# Mutating a minibinder against an isochorismatase hydrolase

Target, an isochorismatase hydrolase from Alphaproteobacteria: MLTIDPKRSLLLVIDFQSRLMPAIHDGETAVRNARRLIEMAELVDIPCIFTEQNAKGLGPTVTDLPVEKGRLIHKQFFDACRESGFLDHVPADGHIVVVGCESHVCVQQTVLGLLAASRKVYIVRDALGSRRPEDKETAIRRMERHGAEIVTSEMVVFEWLQTAEHPRFRDAIALVK

Starting binder, 65 residues: NSDDDIPISEATKAMRYALAKAVYKSGKKLTPKQRAWYESKYEKYRKRLGEDDELVKILKKVLAQ

A model of the two together, with the target as the first chain:
Amino acid sequence: MLTIDPKRSLLLVIDFQSRLMPAIHDGETAVRNARRLIEMAELVDIPCIFTEQNAKGLGPTVTDLPVEKGRLIHKQFFDACRESGFLDHVPADGHIVVVGCESHVCVQQTVLGLLAASRKVYIVRDALGSRRPEDKETAIRRMERHGAEIVTSEMVVFEWLQTAEHPRFRDAIALVK
Amino acid sequence: NSDDDIPISEATKAMRYALAKAVYKSGKKLTPKQRAWYESKYEKYRKRLGEDDELVKILKKVLAQ
């Protein structure tokens, strides 16, 4: 199955932290699209993991994002896969949908870690951010070269729905308008 | 809200269980928002899967701490 499978999906929300986001190029758009996907995941019962890098220094996840709707993991490694027990939450046949910051640091290192662990990874380019657009675009190309699939938030919404006859179709469409 | 119409896959149950078990083992107290969310999930899965299901049991343990 080449599309994202809602029956084996996990949404991974990396480091949308209050002291980081003001420096992120077009960060408000990334946060808005991440929120849409978190709400969509809740609508269709897809689990969420949130990470926070050094929350003492970078602050908590921005209040725009409802962190209570998933498991929050505090980390010090940039690659979340290096945190003890992290991969135990990610099944070998899972479809990992990734949003977060920075595209070229924690996101990239975690995505490459997931790919090295043979997971299917989808990076949501309109919900990724870096301080510099060049770092984001370079990171996306590198992750894609190693097997990550590049998608947009609306692609994720529709692939998780699969059909216009989905019971939550109207609620999902409201998120993307 | 048509939660009853959305199928619950075995992969989703396994992920939910693993995540809830990690929260339980952490011993961390739930915030009011987290508690409300876990109560909502417990009620949903209890109705769909029954009290003896392992996911339902671990959610109950999370709420009891």

The binder's opening loop lies against the target's K7 and H166 to R168. Its first helix crosses a largely nonpolar patch, including target L10, P47, I49 and P91, and reaches R71 and H89. Its second helix faces the target's acidic E42, D45 and E68.

All structures and binding effects here come from computation, not experiment. Each round is compared with the reference, the best design so far, beginning with the starting binder.

## Round 1: I6Y

Q: Does I6Y make the binder bind the target better?

A: No, predicted binding stays about the same. In the opening loop, I6 rests against target H166 and R168. The larger tyrosine finds no lasting contact, and binder D5 leaves target P167, so these loop contacts seem to contribute little. The reference is unchanged.

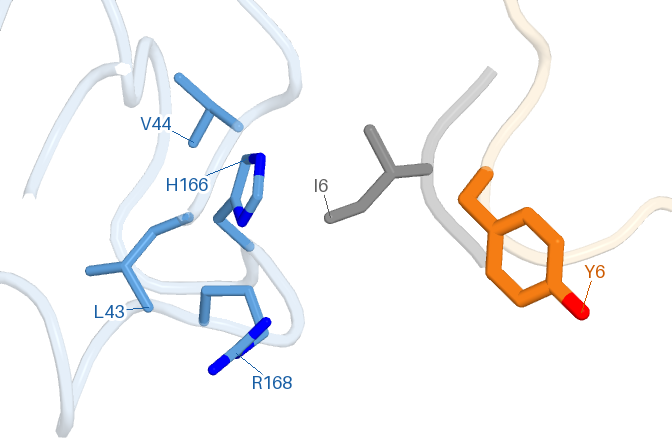
I6Y near target H166 and R168, with the old side chain gray, the new one orange and target residues blue. Each close-up shows one of several predicted models, with close polar atoms joined by dashes; only those that persist from model to model count as bonds in the text.

## Round 2: R16Y

Q: How does predicted affinity change with R16Y?

A: It falls. R16, in the first helix, forms a salt bridge with target D45 and leans on P47. Tyrosine touches both but has no positive charge to offer the aspartate, a possible reason for the loss. Binder T12 gains a hydrogen bond to the target's K7 backbone, while binder D5 and M15 lose contact with target P167 and L10, respectively. The mutation is dropped.

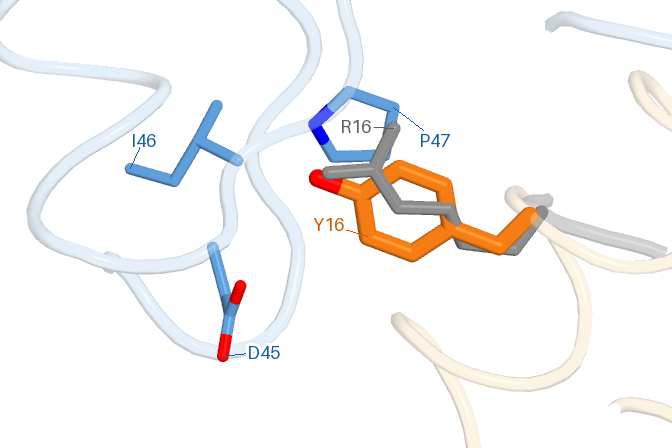
R16Y beside target D45 and P47.

## Round 3: M15I

Q: Is the M15I variant predicted to bind more strongly?

A: Yes, it appears to. M15 stretches from the first helix across target R8, S9, L10, P47 and P91, whereas isoleucine settles against just the two prolines. A shorter, branched side chain may fit there with less flexibility to give up on binding. This variant becomes the reference.

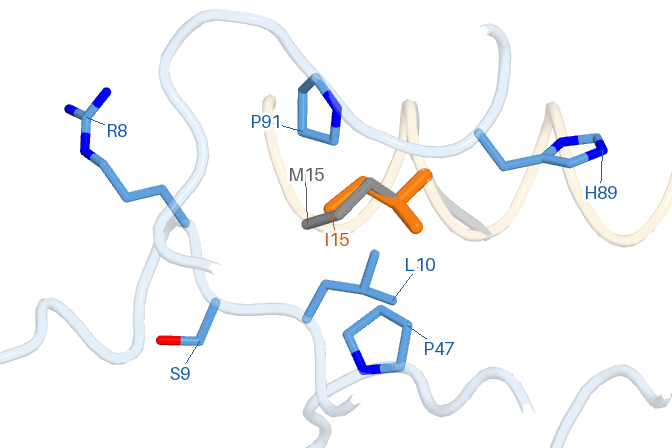
M15I among target R8, S9, L10, P47 and P91.

## Round 4: R16Y

Q: With I15 in place, is R16Y a predicted gain, loss or neutral change?

A: A large loss. Tyrosine again lies against target D45 and P47 without arginine's salt bridge, and binder I6 loses touch with target V44. The contacts do not clearly explain why the cost is greater this time. R16 stays.

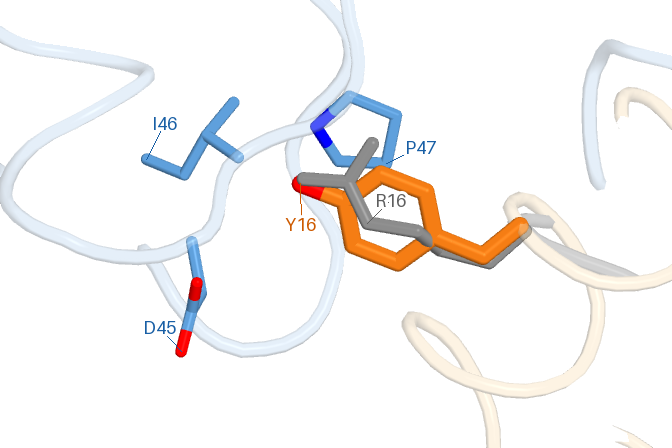
R16Y next to target D45 and P47.

## Round 5: R16N

Q: In your view, does R16N help the binder stick to the target?

A: No, it makes predicted binding much worse. Short, neutral asparagine gives up the salt bridge to target D45 and only grazes P47, from which binder T12 also withdraws. Binder R48 pairs with D45 instead, but that apparently cannot make up for the lost contacts. The reference stands.

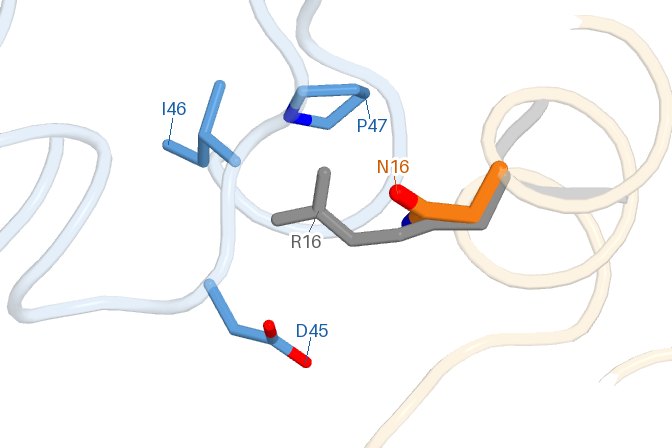
R16N facing target D45 and P47.

## Round 6: I6Y and A18S

Q: Do I6Y and A18S together make the binder bind better?

A: Yes, predicted binding goes up. A18, in the first helix, hardly reaches target D88 and H89. Serine adds a hydroxyl that hydrogen-bonds to the D88 backbone and to H89, against which it also rests. In the loop, Y6 keeps target H166 and trades V44 and R168 for P167. Binder D3 loses its salt bridge to target R168, and binder D5 leaves P167.

The new hydrogen bonds are a plausible explanation, since I6Y was neutral on the starting binder, but A18S is never tested alone. Both mutations enter the reference.

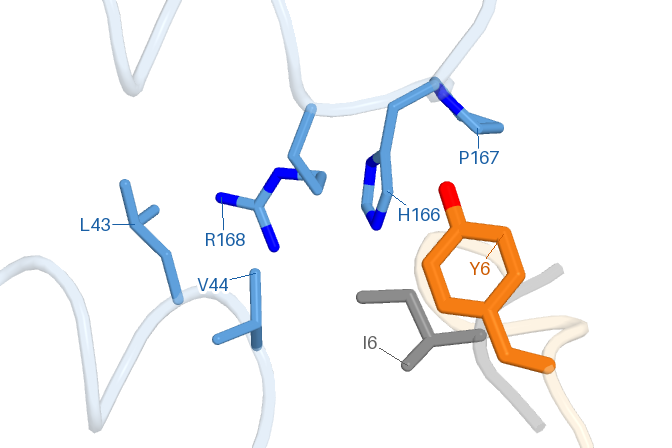
I6Y beside target V44, H166, P167 and R168.

## Round 7: R16Y

Q: What happens to predicted affinity when R16Y joins Y6, I15 and S18?

A: It holds steady. As before, tyrosine replaces the salt bridge to target D45 with simple contact against D45 and P47. Binder S18 also loses its bond to the target's D88 backbone. The value of R16 seems to depend on the rest of the binder, though the contacts do not show how. The reference keeps arginine.

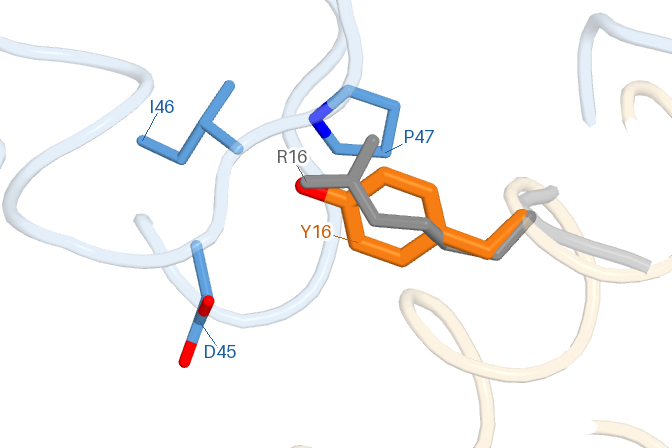
R16Y alongside target D45 and P47.

## Round 8: S2K and R16Y

Q: Is the variant with S2K and R16Y predicted to bind more strongly?

A: No, it appears comparable. Loop residue S2 has no persistent contact, while the longer lysine reaches target P167. Y16 again touches target D45 and P47 without a salt bridge, and binder R48 supplies one to D45. Binder S18 no longer lies snugly against target H89. R16Y alone was also neutral, so lysine shows no evident benefit. Neither mutation is kept.

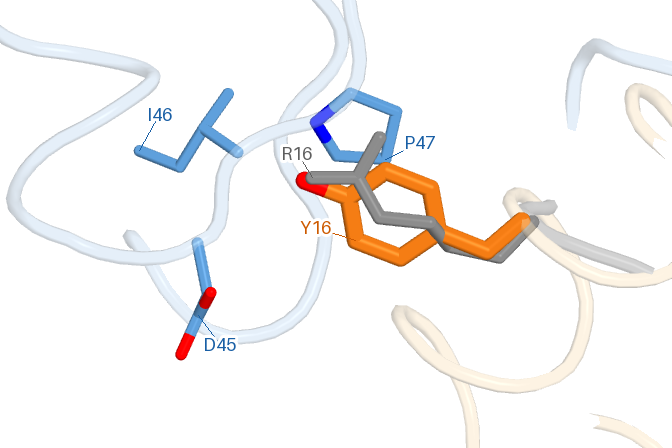
R16Y against target D45 and P47.

## Round 9: I15L and A22K

Q: Do I15L and A22K amount to a predicted gain, loss or neutral change?

A: A large loss. In this reference, I15 touches target L10, P47 and P91, and leucine exchanges P91 for H89. Further along the first helix, A22 only brushes target R71 and H89, while lysine presses a positive charge close to the positive R71. Binder A11 also leaves target R8, and binder S18 loses its bond to the D88 backbone.

Charge repulsion and an altered fit at position 15 could each contribute, and this round cannot separate them. Both mutations are discarded.

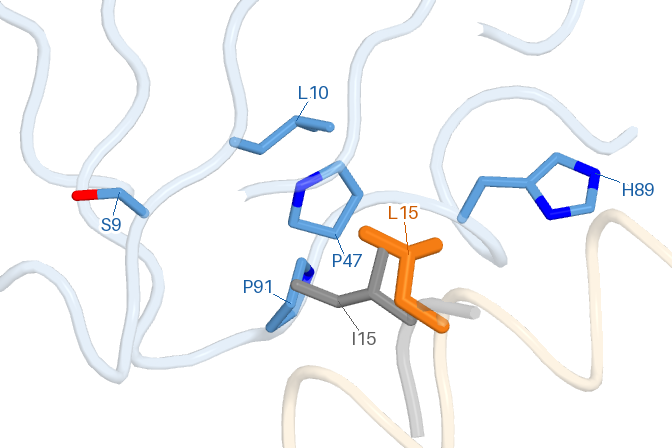
I15L among target L10, P47, H89 and P91.

## Round 10: Q34R

Q: Would you expect Q34R to make the binder stick better?

A: No, predicted binding stays roughly where it was. Q34, in the second helix, rests on target E68. Arginine keeps that contact and adds hydrogen bonds to the backbone of target V67 and G70. These may only offset the cost of pinning down a long side chain and displacing water. Q34 remains.

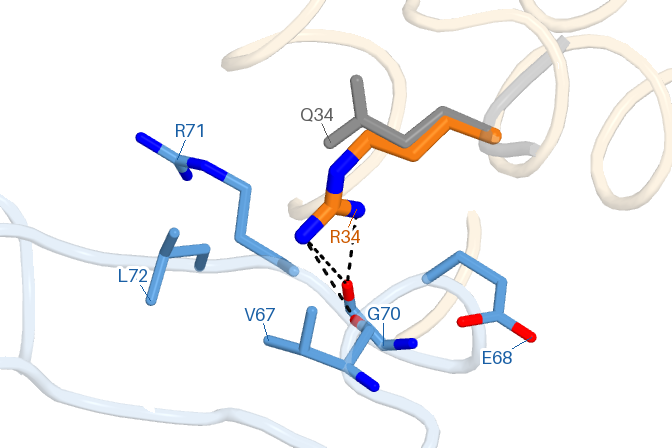
Q34R near target V67, E68 and G70.

## Round 11: A22S

Q: Does A22S make the binder bind better?

A: Yes, predicted binding goes up. Where alanine scarcely meets target R71 and H89, serine hydrogen-bonds to R71. A small, uncharged hydroxyl probably suits this spot because it can engage the arginine without the like charge that lysine brought. A22S joins the reference.

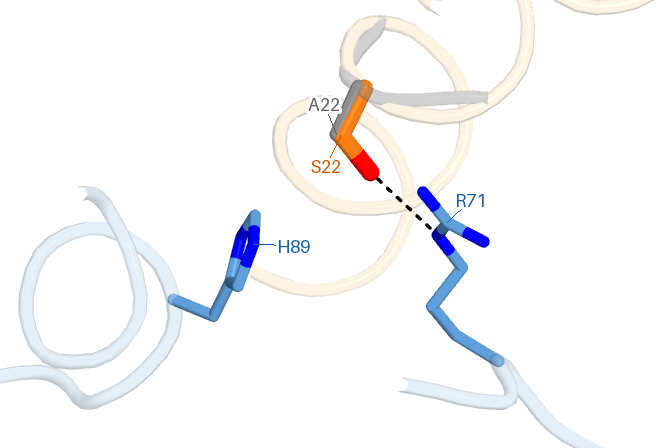
A22S beside target R71 and H89.

## Round 12: A11T

Q: How does A11T affect predicted affinity?

A: It holds steady. A11, early in the first helix, touches target R8. Threonine keeps that contact, reaches target P91 and hydrogen-bonds to D93. The new bond may be worth little more than the bonds to water it replaces. The reference keeps A11.

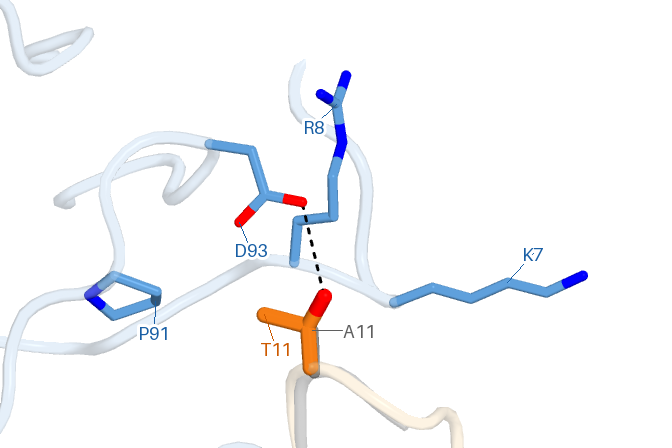
A11T near target R8, P91 and D93.

## Round 13: T12M

Q: Is the T12M variant predicted to bind more strongly?

A: No, it appears to bind far more weakly. T12 sits in the first helix against target P47. With methionine, the model cannot place the binder reliably, so there are no new contacts to interpret. The longer side chain may not fit, but that is a guess. T12 is retained.

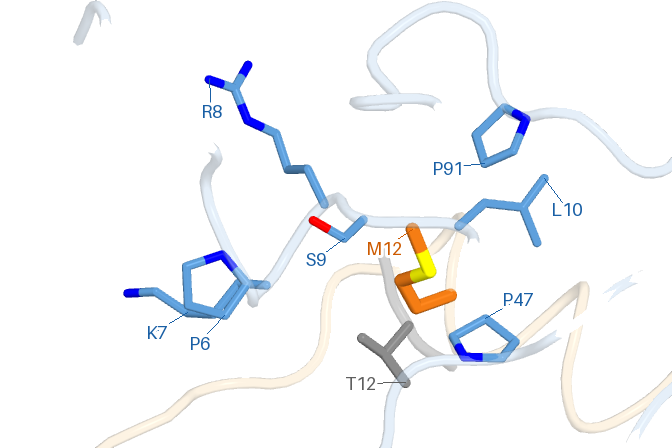
T12M near target P47 and residues P6 to L10.

## Round 14: V23Q

Q: For predicted binding, is V23Q a gain, a loss or neutral?

A: Neutral. V23, in the first helix, lies against target R71. Glutamine preserves that contact and adds a hydrogen bond, and the backbone of binder S22 gains another to R71. With serine already engaging this arginine, further polar partners may add little. The mutation is not carried forward.

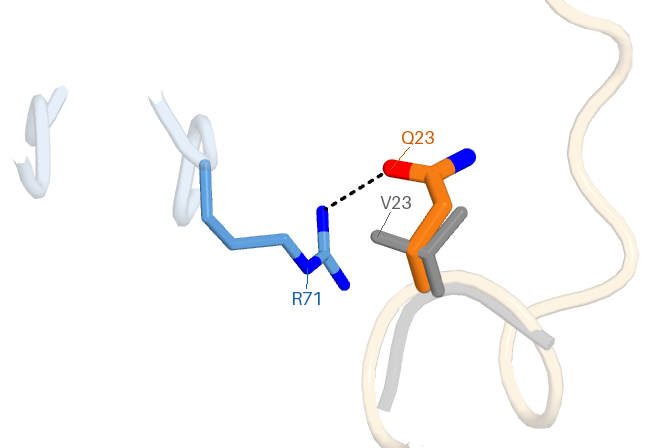
V23Q beside target R71.

## Round 15: V23I

Q: Do you think V23I helps the binder stick?

A: No, predicted binding stays roughly where it was. Isoleucine rests against target R71 just as valine does, and its extra carbon finds no new partner. Position 23 seems to tolerate modest changes in size and polarity. V23 stays.

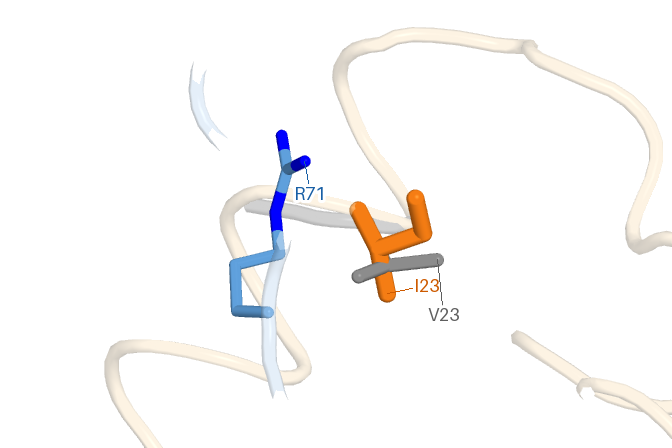
V23I against target R71.

## The final design

The best design overall is the reference from round 11: NSDDDYPISEATKAIRYSLAKSVYKSGKKLTPKQRAWYESKYEKYRKRLGEDDELVKILKKVLAQ

It carries I6Y, M15I, A18S and A22S. It is predicted to bind far better than the starting binder, and its interface is modelled with confidence.

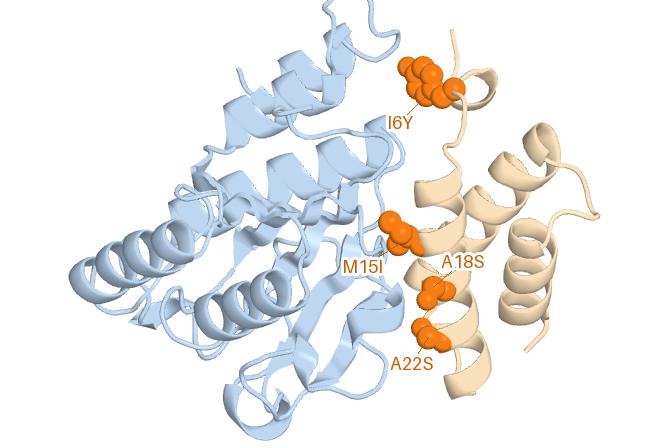
The final complex, with the target pale blue, the binder pale orange and the side chains that differ from the start as orange spheres.

## What this target wants from a binder

The predictions favor a first helix with compact side chains over the nonpolar patch: T12 on target P47, and I15 against target L10, P47 and P91. Binder L19, never varied, extends this contact to target I49, R71 and H89. Beyond the patch they favor small hydrogen-bonding residues, namely S22 for target R71 and, on less direct evidence, S18 for target D88 and H89.

Arginine is the safest choice at binder position 16, opposite target D45, although tyrosine is tolerated once Y6 and S18 are present. In the second helix, binder K41 and K44 provide salt bridges and W37 and Y45 provide hydrogen bonds to the target's E42 and D45 region, though none of these is mutated here.

The predictions argue against methionine at binder position 12, asparagine at 16, and leucine at 15 combined with lysine at 22. Extra hydrogen bonds from positions 11, 23 and 34 bring no predicted gain, so fit and placement appear to matter more than simply adding contacts.